# Tuning a minibinder against a Streptomyces TetR/AcrR regulator

The target is a TetR/AcrR family transcriptional regulator from Streptomyces.

Target sequence: MTRGFTRRRIKQTALKLFRDQGYDKTSLREIAEHLDVTKAAVYYHFKTKEGILAELFDEHLEPVEDVIAWAEGQLPGLSTRQEALRRYEAALSHAAPLLAILQENHGVLRDLAVGAAYRDLWTRALTLFRDPEADLAGQLRSITALVAVHAAPRALEDAKGSVEDKRRAALAVGLDLLTSADSGDRPTSSTTSMDTGSSDPPHRSAPVPALEMRDAPPHRA

Starting minibinder sequence: MSIKERLEQNKALRKIVKAILKYLAKIAETSKDPKEKKAAKVLYFNYYLVDYYLKQQEKKLKEKLKK

Here is the predicted structure of the unmutated complex.
């Protein structure tokens, strides 16, 4: 078995175990057992499970890094931010397995080098999308656009609908929010290309926080 | 927008995000619905990163105002 093939299998197995039982509960020995190889064979490639996680992080988030770097090289403006959000959302779908690990293992985010790198990635992304010259509502809209594309697949995982439908809905909402956040206050033609299942506008005056702060009825419908 | 105005806008954003985090933490701690708890934890994770960013921006703006 070639060195590259074995290394790839170790990473794939580790990713599955990190997701299924948690990062802290996974050991190099368990990874070796699942591969039917010796612990020494795993250790030859990776001295620590943090080293495995770091390589997984780099591989899954490289497309996201590439989008941010590309966007940082563009002229600032709404059309750049809209194209960046489209590319960013697509790149995040590749990173979904790793994002699940980070979201389920807060110690990794807080304490490990990969967590610091992920916080840096978020800082660069928010800097890209937030216009500090916009009013409060505009800045909040831009921040919310980014949160929507990050959160929706996982937050809505158990909701009805395909993963693709949820990704498309989050992106559509995000693009609308960016258009509304623009300091020029002019809708782009991209907002008129939304699907016929358009999201409800924020015209409702309902006291949203109060509803979300109450215990839900035991009914699951 | 002046640096002082940017700082006040950033502080206002932080207040909103901190309120969201507090609400999400309460749902994550007290909800009896596992799906609701999961959604709250996912959103908390993302808004935590937003507040981390806004905190760093606040520090930078305060440093600029010392001049």
């Amino acid at each position: 078995m070639t060195r590259g093939f074995t290394r790839r299998r170790i990473k794939q197995t580790a990713l599955k175990l990190f997701r299924d039982q948690g990062y802290d509960k996974t050991s190099l020995r368990e990874i070796a057992e699942h591969l039917d190889v010796t612990k020494a064979a795993v250790y030859y490639h990776f001295k620590t499970k943090e080293g495995i996680l770091a390589e997984l992080f780099d591989e899954h988030l490289e497309p996201v890094e590439d989008v941010i770097a590309w966007a940082e090289g563009q002229l600032p403006g709404l059309s750049t931010r809209q194209e960046a959000l489209r590319r960013y959302e697509a790149a995040l779908s590749h990173a979904a397995p790793l994002l699940a690990i980070l979201q389920e293992n807060h110690g990794v985010l807080r304490d490990l080098a990969v967590g610091a790198a992920y916080r840096d990635l978020w800082t660069r992304a928010l800097t890209l999308f937030r216009d500090p010259e916009a009013d409060l509502a505009g800045q909040l809209r831009s921040i919310t656009a980014l949160v929507a594309v990050h959160a929706a697949p996982r937050a809505l995982e158990d909701a009805k609908g395909s993963v693709e439908d949820k990704r498309r809905a989050a992106l559509a909402v995000g693009l609308d929010l960016l258009t509304s956040a623009d300091s020029g206050d002019r809708p782009t033609s991209s907002t008129t290309s939304m699907d016929t299942g358009s999201s409800d506008p924020p015209h409702r005056s309902a006291p949203v926080p109060a509803l979300e702060m109450r215990d839900a009825p035991p009914h699951r419908a | 927008m002046s640096i002082k105005e940017r700082l006040e806008q950033n502080k206002a954003l932080r207040k909103i995000v901190k309120a969201i985090l507090k609400y999400l933490a309460k749902i994550a701690e007290t909800s009896k619905d596992p799906k609701e708890k999961k959604a709250a934890k996912v959103l908390y994770f993302n808004y935590y990163l937003v507040d981390y960013y806004l905190k760093q921006q606040e520090k930078k703006l305060k440093e600029k105002l010392k001049k």

Every structure and every change in binding described here comes from computational prediction, not from measurement in the lab.

## Helix 1 and the N-terminus

The starting design is the current lead, and its Y23 sits in helix 1 with no consistent contact with the target. How does Y23E look for binding? Unremarkable, with predicted binding about the same. Glutamate finds no lasting partner either, which probably explains why trading an aromatic ring for a negative charge matters so little. The substitution is not kept.

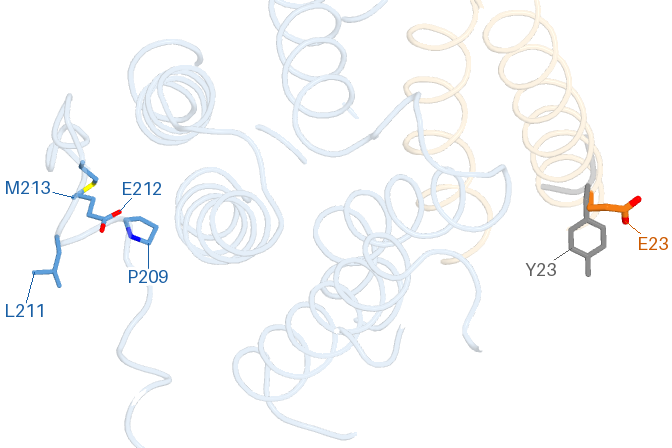
Y23E, with the old side chain in gray, the new one in orange, and target residues P209, L211, E212 and M213 in blue. Each close-up shows one of several predicted models, with close polar atoms joined by dashes; the text follows the consensus of the predictions, so the two can differ.

A turn further along, the binder's K26 also has no regular partner on the target. Is the K26L mutant a worse binder than the current lead? Yes, it is predicted to bind far worse. The binder settles differently, and the leucine only grazes the target's P209. Losing a charged side chain may disfavor the original arrangement, but the contacts do not explain so large a drop.

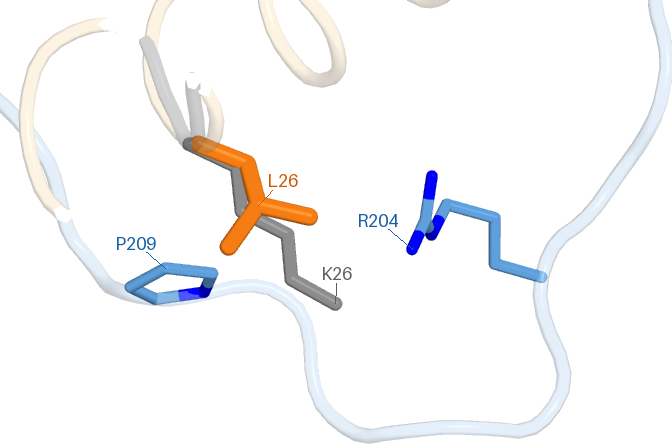
K26L with target residues R204 and P209, the old binder laid onto the new pose.

Early in helix 1, R6 forms a salt bridge with the target's E133. What happens to binding in the R6Q mutant? It is expected to stay put. The binder moves, and glutamine makes a hydrogen bond to the same glutamate. A neutral polar partner seems able to stand in for the charged one, though with no advantage, so R6 stays.

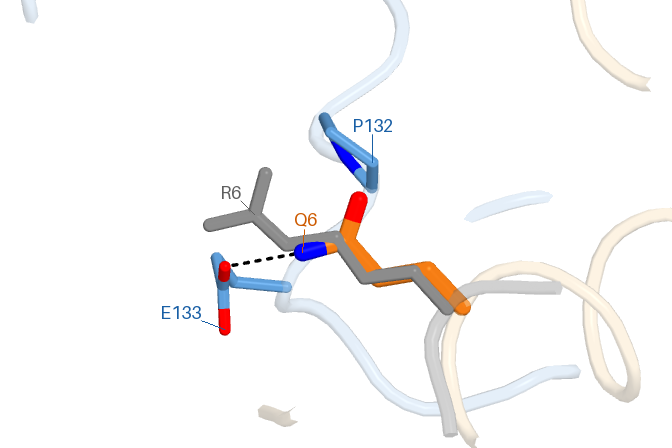
R6Q with target residues P132 and E133.

The binder's L13 nestles among L136, Q139, L140 and I143 on a target helix. Suppose L13Y is introduced: is binding predicted to drop? Yes, and by a large margin. Tyrosine reaches the same residues, but the binder's A12 loses the target's L136, while its V50 picks up the target's W122. This mostly aliphatic patch probably fits leucine closely and cannot take a longer ring with a polar hydroxyl without disturbing the packing nearby.

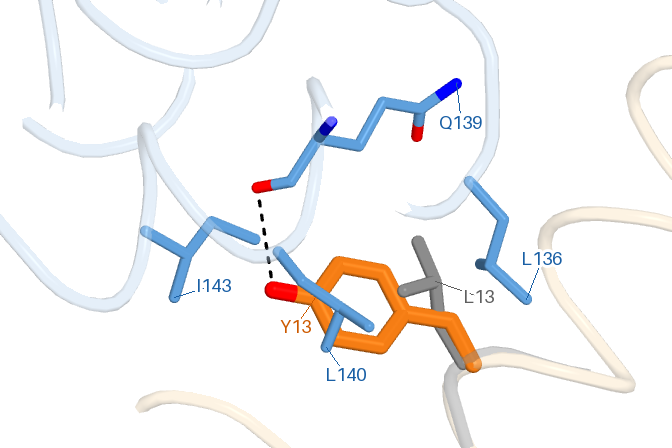
L13Y with target residues L136, Q139, L140 and I143, the old binder overlaid on the new pose.

N10, in helix 1, makes a hydrogen bond to R130 in a target loop. Would N10A be worth keeping for binding? Not especially, as computed binding barely changes. Alanine cannot make that bond and only brushes R130. The bond apparently contributes little, as often happens when water can satisfy the same polar groups.

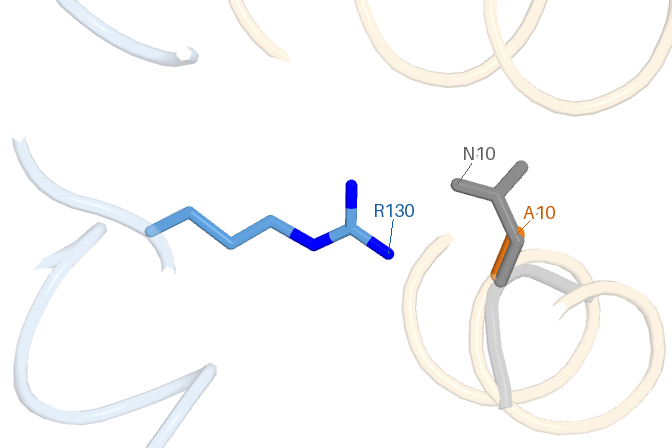
N10A with target residue R130, the old binder superimposed on the new pose.

At the binder's N-terminus, M1 rests against the target's E133 and hydrogen bonds to it through the backbone. If M1I goes in, what happens to binding? In the model, it holds steady. Isoleucine gives up the packing but retains the backbone bond, which suggests that the methionine side chain adds little.

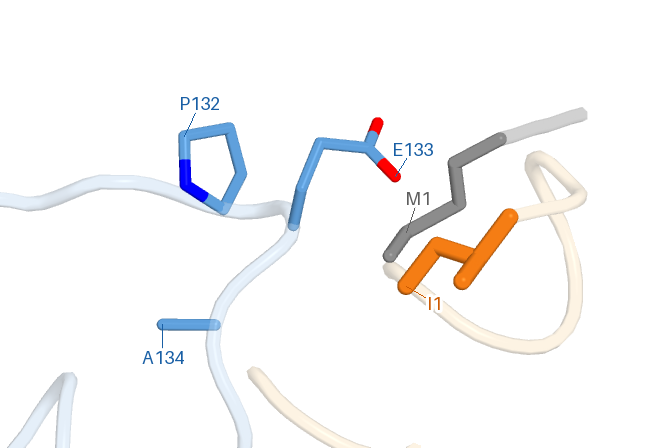
M1I with target residues P132, E133 and A134.

Back in helix 1, Q9 makes only glancing contact with the target's A134, D135, L136 and Q139. How does Q9Y look? Neutral, with predicted binding essentially unchanged. The binder repositions and the tyrosine lies against the target's D135. A charged loop residue offers a ring little nonpolar surface, which may be why the contact brings no gain. The starting design remains the current lead.

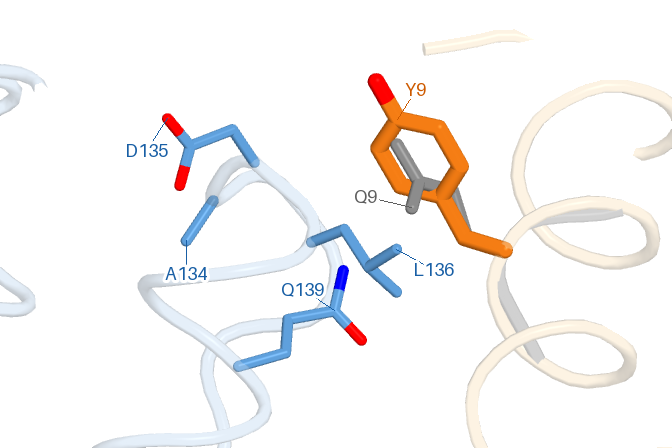
Q9Y with target residues A134, D135, L136 and Q139, the old binder laid onto the new pose.

## Along helix 2

E36, near the beginning of the binder's helix 2, makes no sustained contact with the target. Does E36I make a worse binder than the current lead? No, it is predicted to bind about the same. Although the binder's placement changes, isoleucine does not engage the target either, so its nonpolar surface presumably goes unused.

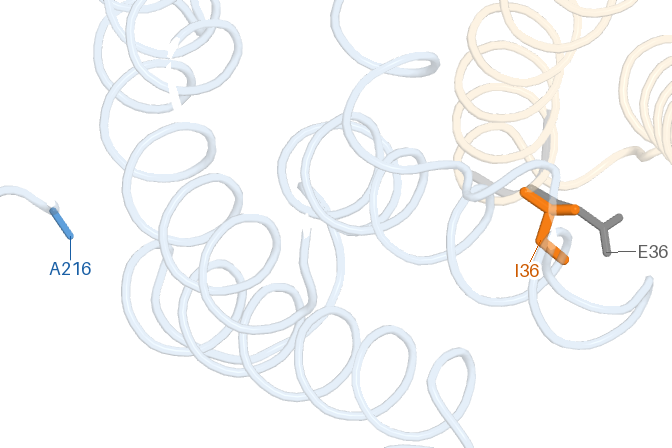
E36I with target residue A216.

The binder's L49 sits against the target's L109, Y118, R119 and W122. What happens to binding in the L49W mutant? The prediction is that it goes down. Tryptophan keeps Y118, R119 and W122 but loses L109, and as the binder moves, its F45 and Y48 lose that leucine too. The binder's Y53 also gives up its hydrogen bond to the target's R130, while V50 gains the target's L126. The double ring is probably too bulky here and levers helix 2 away from L109.

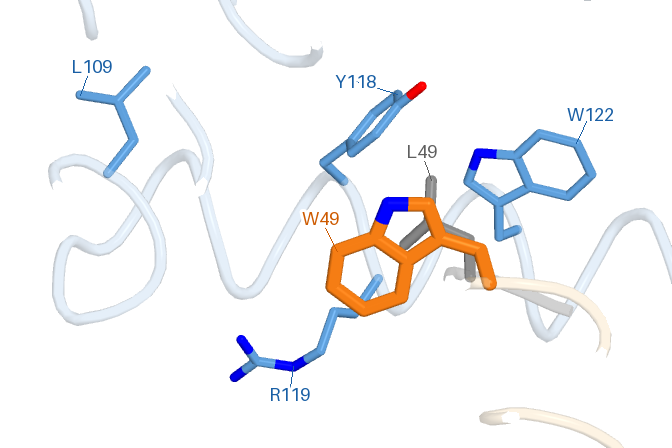
L49W with target residues L109, Y118, R119 and W122.

A39 in helix 2 touches the target's A155. Assuming A39S is made, is binding predicted to fall? No, it is predicted to stay level. Serine preserves the contact and adds a hydrogen bond to the backbone of A155. That bond may only repay the cost of taking the hydroxyl out of water, and the substitution is not carried forward.

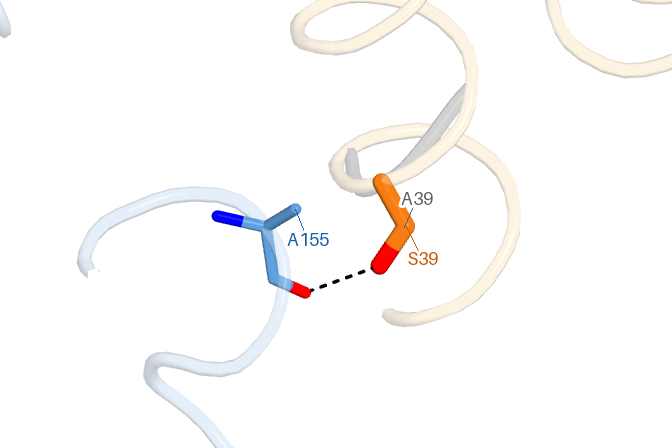
A39S with target residue A155.

The binder's Y47 leans on V147 in a target helix. If Y47W were adopted, would it be worth keeping? Yes, predicted binding improves with it. The binder adjusts its position, and tryptophan spans the target's I143 as well as V147. Its broader ring likely covers more of these branched, nonpolar side chains than tyrosine can. The Y47W mutant becomes the current lead.

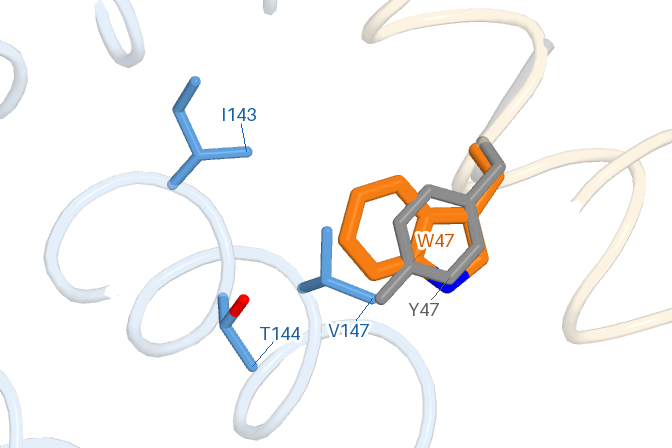
Y47W with target residues I143, T144 and V147, the old binder overlaid on the new pose.

## Around the rim of the interface

A40 lies in the binder's helix 2 but has no stable contact with the target. With A40W added to the current lead, what happens to binding? Modelled binding decreases. The binder sits differently, yet the tryptophan finds no lasting partner. Its bulk may disturb the binder's own packing or its approach to the target, though the contacts leave the cause open.

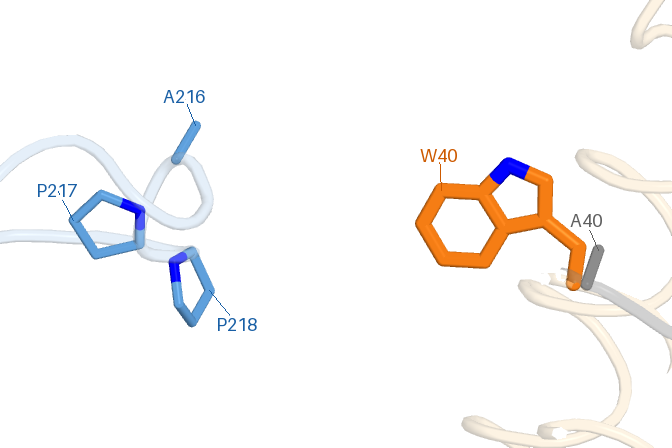
A40W with target residues A216, P217 and P218.

How does A40S, at that same unengaged alanine, look for binding? It makes little difference to the prediction. The binder again moves, and serine likewise makes no consistent contact. Together, the two mutants suggest that this position tolerates a small side chain more readily than a very large one. Alanine stays.

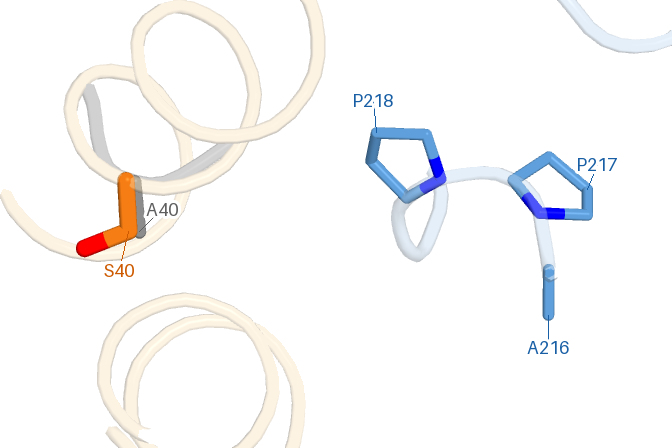
A40S with target residues A216, P217 and P218.

D33 lies in the loop joining the binder's helices, with no firm hold on the target. Is the binder worse after D33V than the current lead is? No, its computed binding is about the same. The docking changes, but valine also stays free of lasting contact, so the interface seems not to depend on this charge.

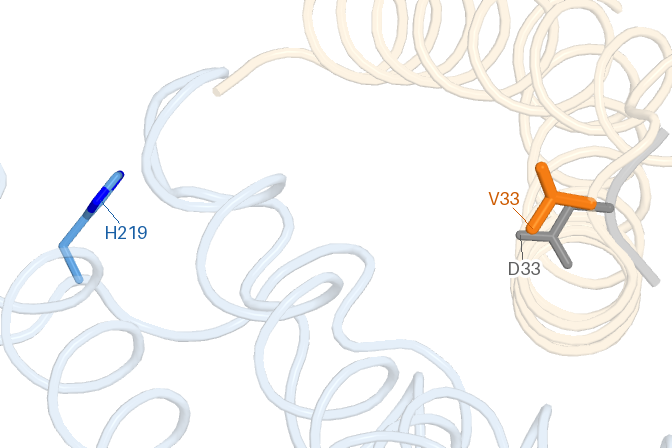
D33V with target residue H219.

In helix 1, A12 lies against the target's L136. What becomes of binding in the A12N mutant? It is expected to stay where it is. Asparagine maintains the contact, and the binder resettles so that its Q9 also meets L136. Polar amides probably gain little from lying beside a leucine. The current lead still carries Y47W alone.

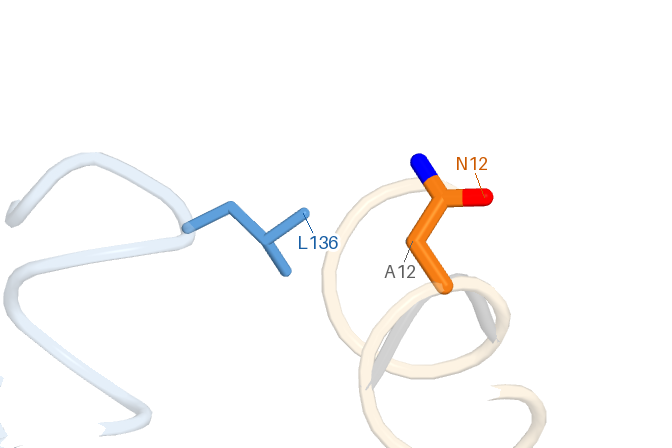
A12N with target residue L136, the old binder superimposed on the new pose.

## Helix 2 opposite the target's W122 and D158

In the current lead, L49 still contacts the target's L109, Y118, R119 and W122. Suppose L49F is introduced: is binding predicted to drop? No, it is predicted to rise. Phenylalanine holds on to all of these partners, and the binder's new position brings its N46 against the target's H150. A single flat ring likely fills this partly aromatic site better than leucine does, without the bulk that seems to cost tryptophan the L109 contact. The current lead is now Y47W+L49F.

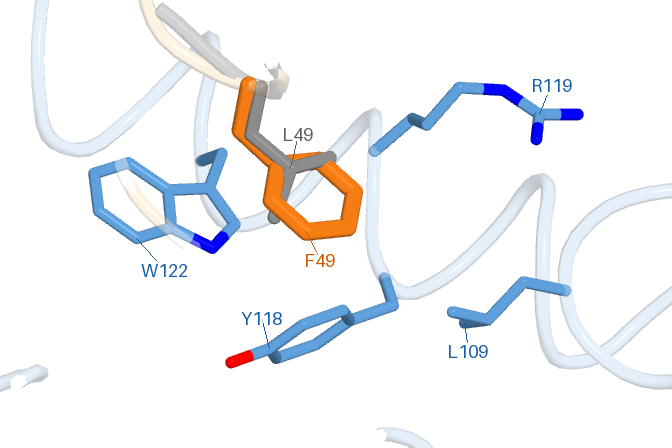
L49F with target residues L109, Y118, R119 and W122.

K35, at the start of helix 2, rests on D158 in a target loop. Would K35V earn a place in the design? Not really, since predicted binding hardly moves. Valine touches the target's D158 and A159, and the binder's K38 gains a salt bridge to D158. Meanwhile, the binder's N46 loses the target's H150, and its Y53 loses the hydrogen bond to the target's R130. The gains and losses may simply cancel, and K35 stays.

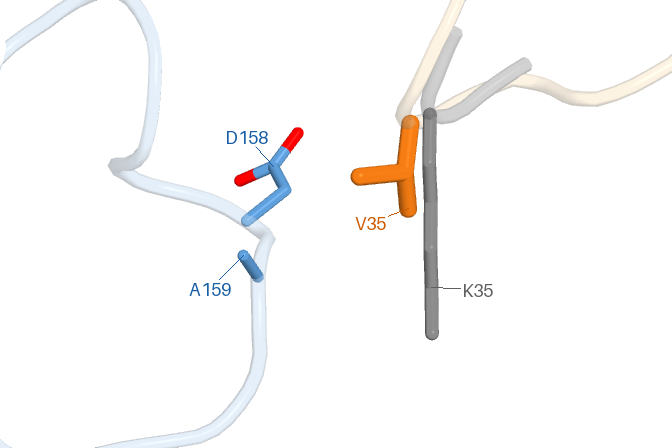
K35V with target residues D158 and A159, the old binder laid onto the new pose.

The binder's N46 fits against the target's W122, H150 and A151. If N46M goes in, what happens to binding? It decreases in the model. Methionine touches the same residues, but the binder's L43 parts from the target's A155, its F45 parts from the target's L109, and its Y53 loses the hydrogen bond to R130. Methionine's chemistry should suit these neighbors, so the likelier problem is its length, which may unseat other parts of helix 2. N46 is retained.

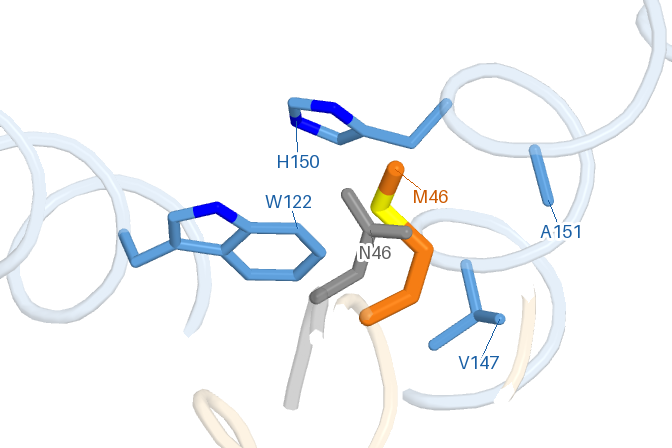
N46M with target residues W122, V147, H150 and A151.

## The whole interface

The best design overall is Y47W+L49F. It is predicted to bind better than the starting design, and its interface is modelled with confidence.

Final sequence: MSIKERLEQNKALRKIVKAILKYLAKIAETSKDPKEKKAAKVLYFNWYFVDYYLKQQEKKLKEKLKK

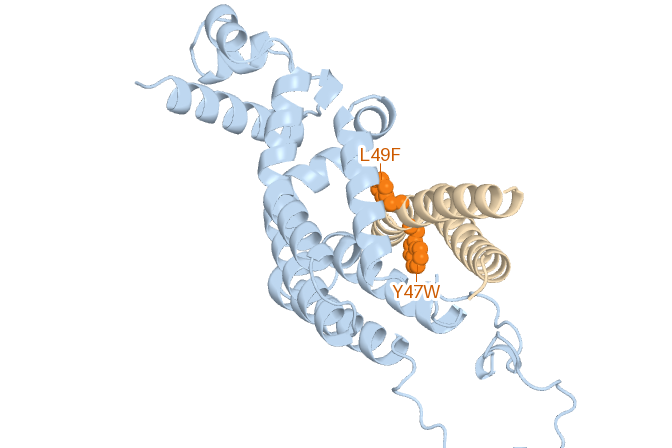
The final complex, with the target in pale blue, the binder in pale orange, and the side chains changed by Y47W+L49F as orange spheres.

The predictions favor a binder that fits nonpolar side chains closely onto two patches of this target. One runs along the target's L136, L140, I143 and V147, and is covered by the binder's A12, L13, I16, W47 and V50. Here leucine is strongly preferred to tyrosine at position 13, while position 47 benefits from tryptophan's broad ring. The other surrounds the target's L109, Y118, R119 and W122, and meets the binder's F45, N46 and F49. Position 49 does best with a single aromatic ring, and position 46 does better with compact asparagine than with methionine.

Polar contacts with the target's loops are more forgiving: altering those of the binder's R6 or N10 leaves predicted binding level, as does adding a hydrogen bond at position 39. The predictions argue against extra bulk at binder positions 13, 40 and 46, tryptophan at 49, and leucine in place of K26, although that lysine has no regular target partner. They favor a larger side chain where it can cover nonpolar target surface while leaving the main packing around it in place.